The binder covers a mostly helical face of its target, a hemerythrin-like domain-containing protein from an unclassified Geobacter. This surface joins a long stretch of one helix, part of another and the loop that begins the chain. The binder, a 66-residue miniprotein, meets it with its first and third helices.

Target sequence: MPLFNWKEEYSVHIEELDHHHKKFMDILNALYDDCFERDKDLSVGHKIDELIAYTKYHFVAEENFMRYVGYGQISDHLEKHEQFARKLMELKQTSNGNQLELTQELIICLGTWLLQHILEEDKRY

Starting binder: DEIIADMIKDILKAMDSNDKGALKLVKKLLKYLDEAEDDDDDDRDLIKFYKRVLIWLLFIYLRKNQ

Folding the sequences together gives this model.
């Protein structure tokens, strides 16, 4: 039933970062499940706030790790982080609108980012 | 990848406006994703995610229009 299932191949071999990625999957799966409940009040604004805060926390952890290992392309990675954060802020600004449509956009945005993010990190390690 | 995400966004807008073309766009993108999945590349999980999302959006669209 969940939209994402954790696979061992998603591991970046850093326990803290793996924990963050699993948390994003949990949030995504919960959003997806909420869309199937007819009586569920989809209040997406609070969930976007939680995501924004957790995303910034996760990005700090990744940036610290990249600096620790001397990763040379950190500026490109930071730019991708800012793009995702900007998308979340845009969705937040429209969070009083159609809650189902906003939830759908959030699921697509988060899922796309998360999978590309994991695959990109696997490639660099 | 960004192209596929943009196509899905267009499908969402068509579905919100109850555009009958939305169903045609879903079918076209599903066929494209089936052909892309046959390639043995790193995008396989992302393609599977998009296929599940499109099927899910189709179910919601059909329910909404009953």
């Amino acid at each position: 039933m969940p939209l994402f299932n954790w696979k061992e191949e998603y591991s970046v071999h850093i326990e803290e970062l793996d924990h963050h990625h699993k948390k994003f999957m949990d949030i995504l799966n919960a959003l997806y499940d909420d869309c199937f409940e007819r009586d569920k009040d989809l209040s997406v604004g609070h969930k976007i706030d939680e995501l924004i805060a957790y995303t910034k926390y996760h990005f700090v952890a990744e940036e610290n790790f990249m600096r620790y290992v001397g990763y040379g392309q950190i500026s490109d990675h930071l730019e991708k982080h800012e793009q995702f954060a900007r998308k979340l802020m845009e969705l937040k600004q429209t969070s009083n609108g159609n809650q189902l449509e906003l939830t759908q956009e959030l699921i697509i945005c988060l899922g796309t980012w998360l999978l590309q993010h994991i695959l990109e990190e696997d490639k660099r390690y | 990848d960004e192209i596929i995400a943009d196509m899905i966004k267009d499908i969402l807008k068509a579905m919100d406006s109850n555009d009958k073309g939305a169903l045609k766009l879903v079918k076209k993108l599903l066929k494209y994703l089936d052909e892309a999945e046959d390639d043995d590349d790193d995008d396989r999980d992302l393609i599977k995610f998009y296929k599940r999302v499109l099927i899910w959006l189709l179910f919601i669209y059909l329910r909404k229009n009953q």

Every structure and binding outcome here comes from computation, not measurement. Each variant makes its swaps in the best binder design so far and is compared with it.

## Positions 16, 53 and 57

Is the D16->N, V53->H, L57->G variant predicted to retain less affinity than the starting design? Yes, it retains less, and the start is kept. Binder D16 sits near the like-charged target E101, while V53 and L57 rest on target I108 and Q104. The variant has no reliable placement. Losing two nonpolar side chains may outweigh any relief of repulsion, but the swaps cannot be separated.

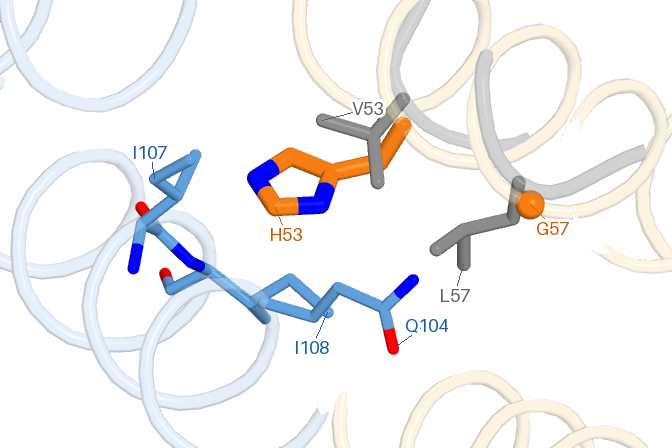
V53->H and L57->G are overlaid on the earlier pose near target Q104, I107 and I108, with old side chains gray, new ones orange and target residues blue. In every panel, a dashed line is a polar contact in that particular model; the description keeps to bonds found in a majority of the models.

## Positions 5, 9 and 12

Does the A5->E, K9->L, L12->R variant bind more tightly in the model? Yes, far more tightly, and all three swaps carry forward. In the first helix, positions 5 and 9 go from no steady contact to joining the interface. Binder E5 forms a salt bridge with target K87 and touches T112, while L9 lies against target E105, I108 and C109. R12 keeps the leucine's contact with target Q104 and adds salt bridges to E101 and E105. Added nonpolar contact and matched charges could both contribute.

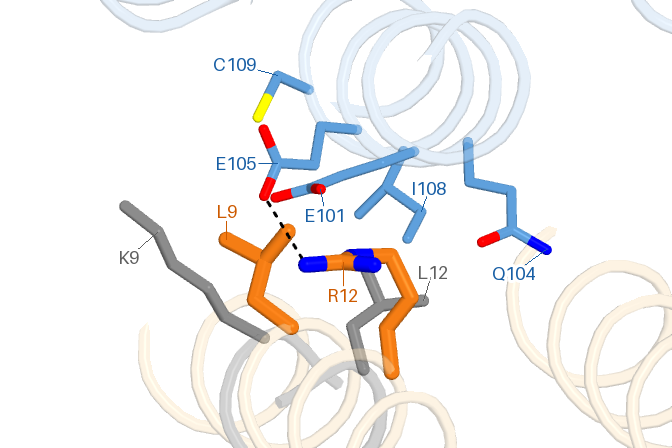
L12->R and K9->L are shown with target E101, Q104, E105, I108 and C109.

## Positions 49, 56 and 60

Could F49->S, W56->S and I60->V cost the binder some of its predicted grip? Yes, the grip loosens greatly. In the third helix, F49 covers target L3, F4, G111 and L115, and W56 covers target Y32, C35, F36, Q104 and I107. Binder I60 only grazes the surface. The variant finds no convincing pose, probably because small polar serines leave both hydrophobic patches unfilled.

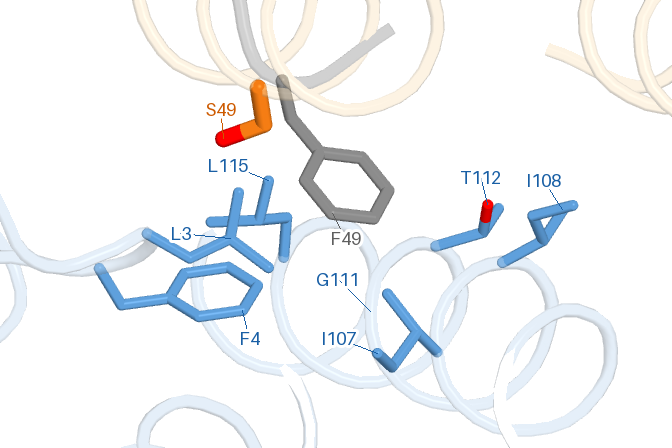
F49->S is overlaid on the earlier pose among target L3, F4, I107, I108, G111, T112 and L115.

## Position 56

Is W56->M likely to make the binder stickier? No, predicted binding is about unchanged, and tryptophan stays. Methionine reaches the same target residues, suggesting that a long, flexible, nonpolar side chain can stand in for the ring. Elsewhere, binder F49, R52 and I60 gain contacts while R12 loses some.

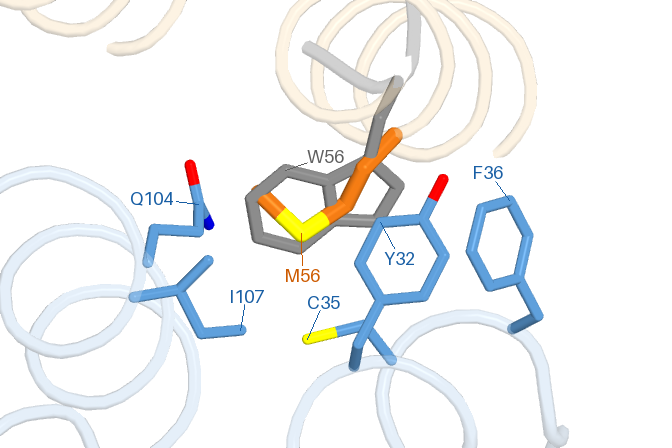
W56->M is shown with target Y32, C35, F36, Q104 and I107.

## Position 46

What does L46->F do to predicted affinity? It reduces it, so leucine stays. Phenylalanine keeps target L115 and Q116 but trades T112 for L119, and binder R52 loses its hydrogen bond to the backbone of target M1. The ring seems to shift the contact rather than enlarge it.

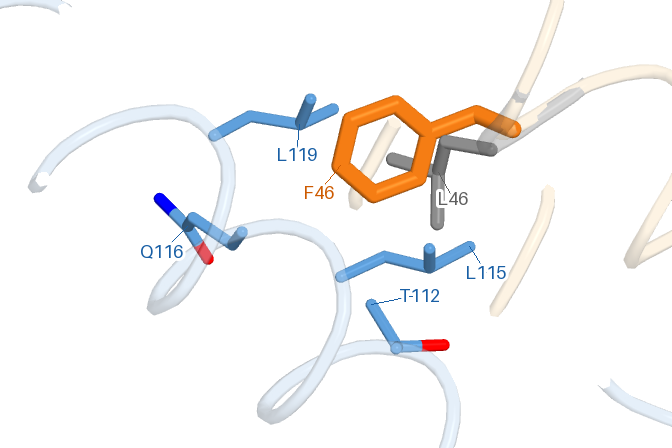
L46->F is shown with target T112, L115, Q116 and L119.

## Positions 42, 46 and 56

Is the D42->M, L46->E, W56->N variant expected to retain less affinity? Yes, far less, with no dependable pose. Binder D42, in a loop, only brushes target L119. The other swaps put a charge where leucine meets target L115 and a small amide where tryptophan meets target Y32 and F36. Either could spoil hydrophobic packing.

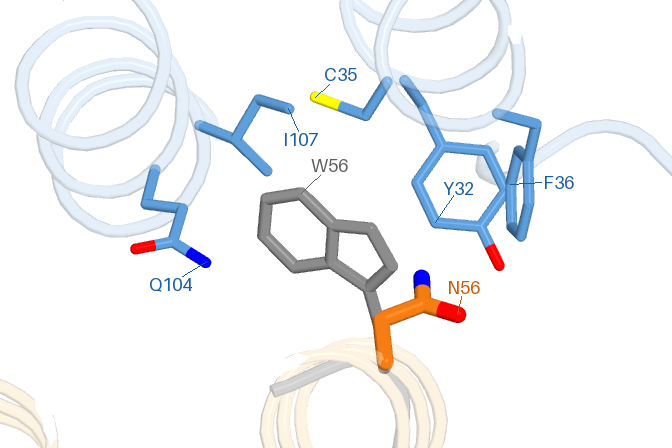
W56->N is overlaid on the earlier pose beside target Y32, C35, F36, Q104 and I107.

## Position 60

Does the I60->L variant bind more tightly in the model? Yes, more tightly, and it becomes the best design so far. Isoleucine only skims target C35, L100 and Q104, whereas leucine settles against C35 and Q104. The two are the same size, but leucine branches farther from the backbone, which may put its bulk within better reach of the target.

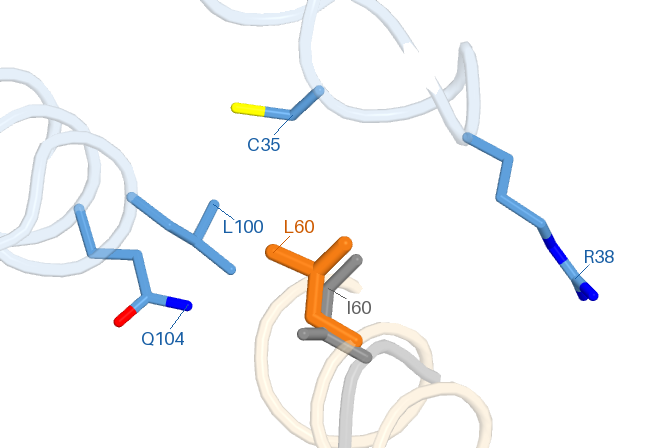
I60->L is shown with target C35, R38, L100 and Q104.

## Positions 1, 9 and 49

Could D1->F, L9->A and F49->K weaken the predicted grip? Yes, it loosens sharply, and no clear pose emerges. Binder D1 hardly reaches target Q116, but L9 rests on target I108 and C109, and F49 fills the patch around target L3, F4 and L115. Trimming the leucine and bringing a charge into that patch are both plausible causes.

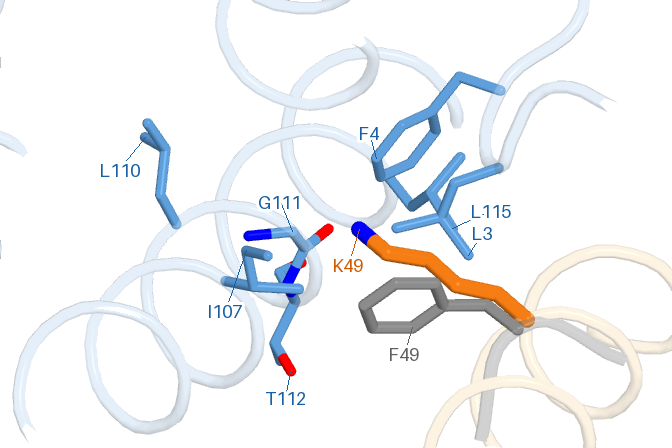
F49->K is overlaid on the earlier pose among target L3, F4, I107, L110, G111, T112 and L115.

## Position 53

Is V53->Y likely to make the binder stickier? No, it is predicted to be far less sticky. Valine touches only target I108, while tyrosine adds Q104, I107 and a hydrogen bond to the Q104 backbone. However, binder I8 and L9 lose target I108, and E5 loses target T112. The large ring appears to make its own contacts at the first helix's expense.

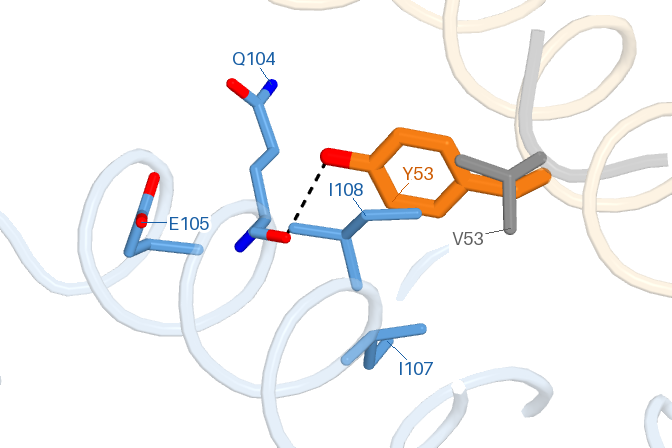
V53->Y is shown with target Q104, E105, I107 and I108.

## Position 52

What does R52->F do to computed affinity? It reduces it greatly, leaving the binder's placement uncertain. Arginine hydrogen-bonds to the backbone of target M1, P2 and L3 and leans on L3. A phenylalanine side chain cannot donate such bonds, so an anchor on the target's opening loop is probably lost.

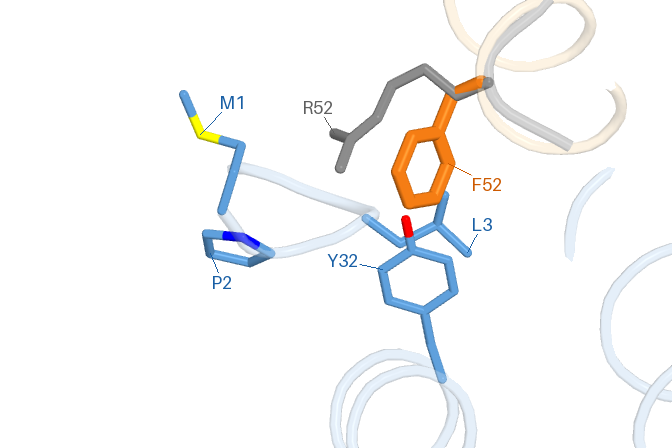
R52->F is overlaid on the earlier pose near target M1, P2, L3 and Y32.

## Position 16

Is the D16->Y variant predicted to retain less affinity? Yes, far less. Tyrosine removes the like-charge pairing with target E101, still touches that residue, and adds packing and a hydrogen bond with target N98. These contacts look favorable and do not explain the drop.

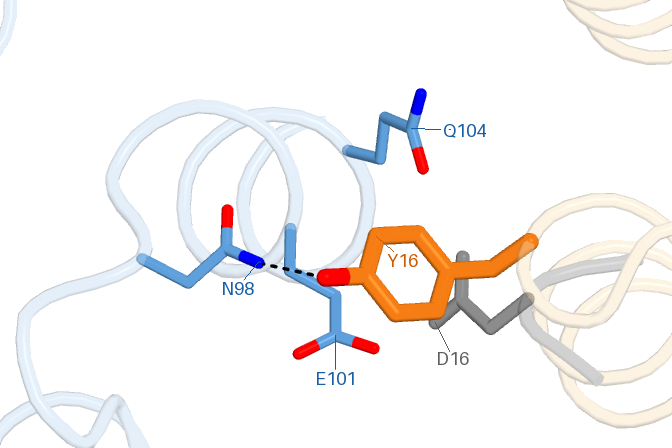
D16->Y is shown with target N98, E101 and Q104.

## Positions 9 and 43

Does the L9->Y, D43->Y variant bind more tightly in the model? No, less tightly. Binder Y9 gives up the leucine's hold on target I108 and C109, and binder E5, I8 and L60 also lose contacts. Loop position 43 has no steady target contact before or after, making position 9 the likelier cause, though this is unproven.

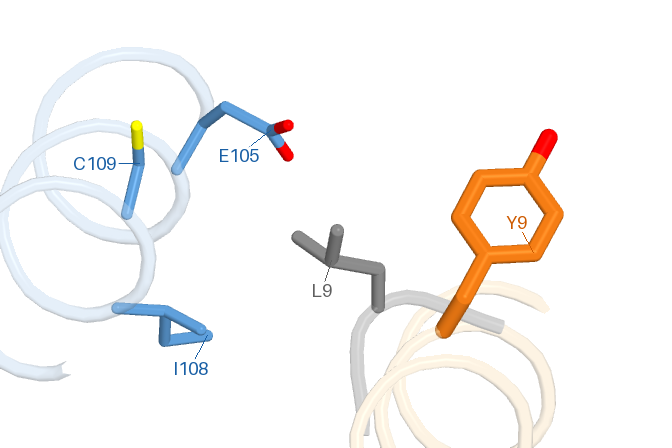
L9->Y is shown with target E105, I108 and C109.

## Positions 43, 57 and 59

Could D43->N, L57->M and F59->L cost some predicted grip? Yes, a great deal. Position 43 stays off the interface. Binder M57 only grazes target Q104, where leucine sat firmly, and L59 loses the phenylalanine's contact with target F36. Binder L60 and R63 shed contacts too, suggesting that this end of the third helix loosens.

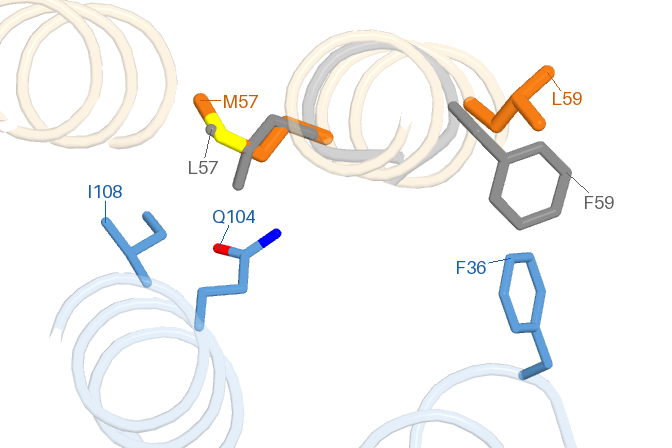
L57->M and F59->L are shown with target F36, Q104 and I108.

## Positions 53 and 57

Are V53->W and L57->D likely to make the binder stickier? No, it is expected to be much less sticky, and the model cannot place it confidently. Tryptophan may crowd the valine's spot on target I108, as tyrosine seems to. Aspartate also replaces the leucine on target Q104 with a charge, close to acidic E105.

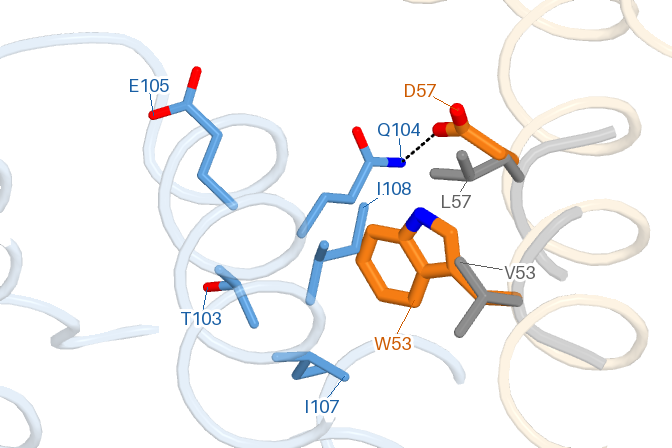
V53->W and L57->D are shown with target T103, Q104, E105, I107 and I108.

## Positions 12 and 16

What do R12->A and D16->N do to predicted affinity? They raise it, and both carry forward. Alanine gives up the arginine's salt bridge to target E105 and only brushes Q104 and I108. Asparagine stays against target E101 without the like charge and adds a hydrogen bond to Q104. A small neutral amide may suit this acidic spot, but neither swap is tested alone.

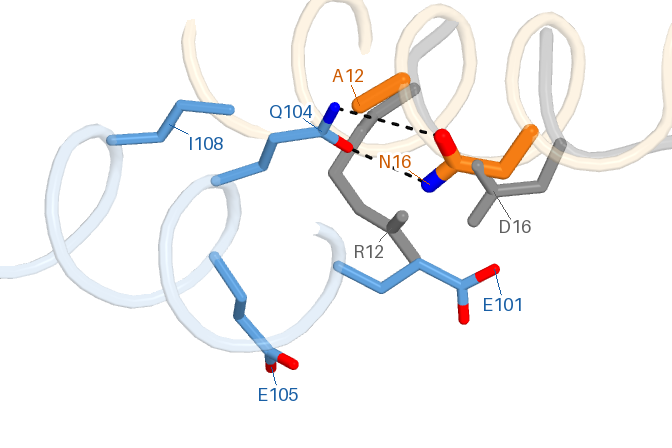
R12->A and D16->N are shown with target E101, Q104, E105 and I108.

## Positions 49, 52 and 56

Is the F49->I, R52->L, W56->L variant predicted to retain less affinity? Yes, far less, and it has no trustworthy pose. Positions 49 and 56 stay hydrophobic but offer less surface to the patches around target F4 and F36. Leucine at 52 cannot replace the arginine's hydrogen bonds to the target M1 and P2 backbone. Nonpolar character alone seems insufficient for this trio.

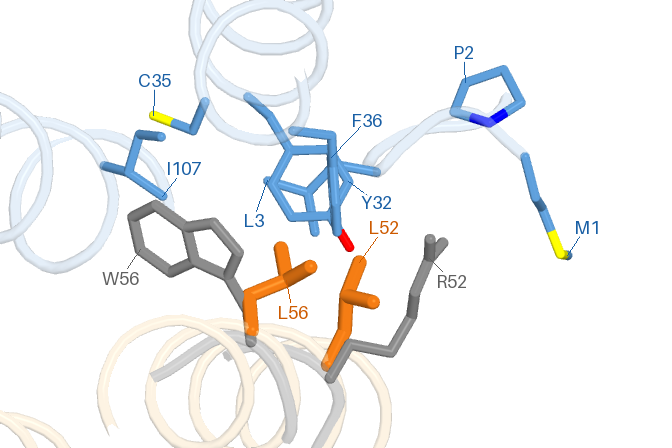
W56->L and R52->L are overlaid on the earlier pose near target M1, P2, L3, Y32, C35, F36 and I107.

## Positions 2 and 46

Does the E2->N, L46->F variant bind more tightly in the model? No, about as tightly, and neither swap is kept. Position 2 makes no steady contact either way. Binder F46 again trades target T112 for L119, and binder K48 comes near the like-charged target K7. The contacts do not settle why phenylalanine fares worse in the earlier design than here.

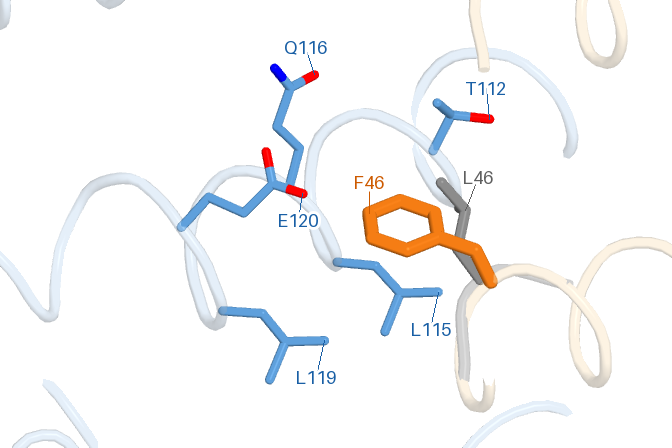
L46->F is shown with target T112, L115, Q116, L119 and E120.

## Positions 2, 46 and 65

Could E2->N, L46->F and N65->H cost some predicted grip? No, the grip stays about as before, and the swaps are left behind. Binder positions 2 and 65 lack steady target contacts with either residue. F46 makes the same trade of target T112 for L119, and binder Y50 stops packing against target T112, with little apparent effect.

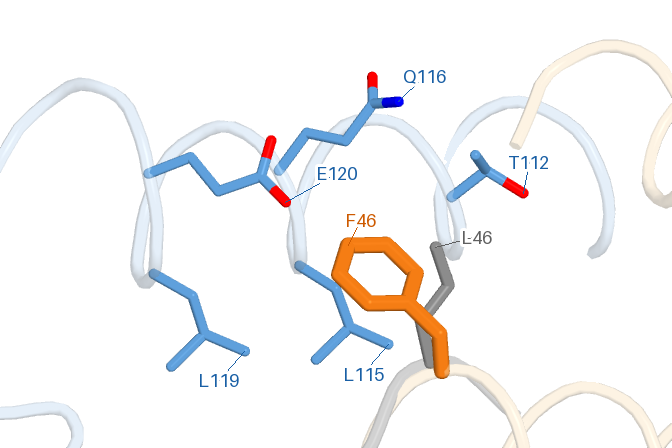
L46->F is shown beside target T112, L115, Q116, L119 and E120.

## What the predictions favor

The best design overall differs from the start by A5->E, K9->L, L12->A, D16->N and I60->L. It has a confidently modelled interface and far stronger predicted binding.

Final binder: DEIIEDMILDIAKAMNSNDKGALKLVKKLLKYLDEAEDDDDDDRDLIKFYKRVLIWLLFLYLRKNQ

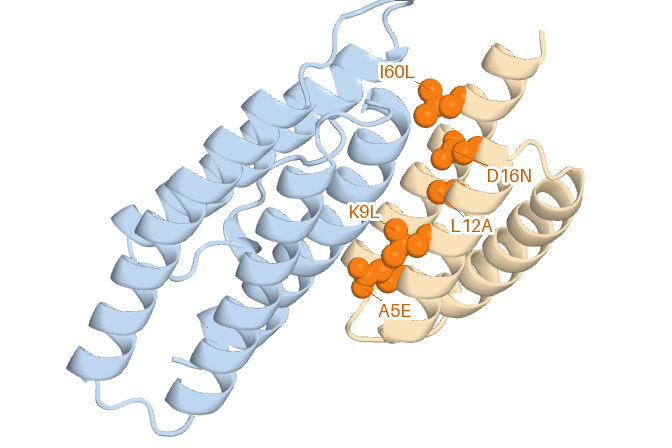
The final complex shows the target in pale blue and the binder in pale orange, with side chains that differ from the start as orange spheres.

The predictions favor a third helix that fills two hydrophobic patches: F49 over target L3, F4 and L115, and W56 or methionine over target Y32, F36 and I107. Between them, binder R52 supplies hydrogen bonds to the target's opening backbone, and compact V53 leaves room for I8 and L9 to share target I108. Leucine suits binder positions 46, 57 and 60, alongside F59 on target F36. Near target E101, the favored pair is A12 with neutral N16, so a salt bridge from position 12 appears optional.

The predictions argue against aromatic rings at binder positions 9, 16, 52 and 53, and show no gain from one at 46. They also disfavor small polar or charged side chains on the hydrophobic patches, although that evidence comes from combined swaps.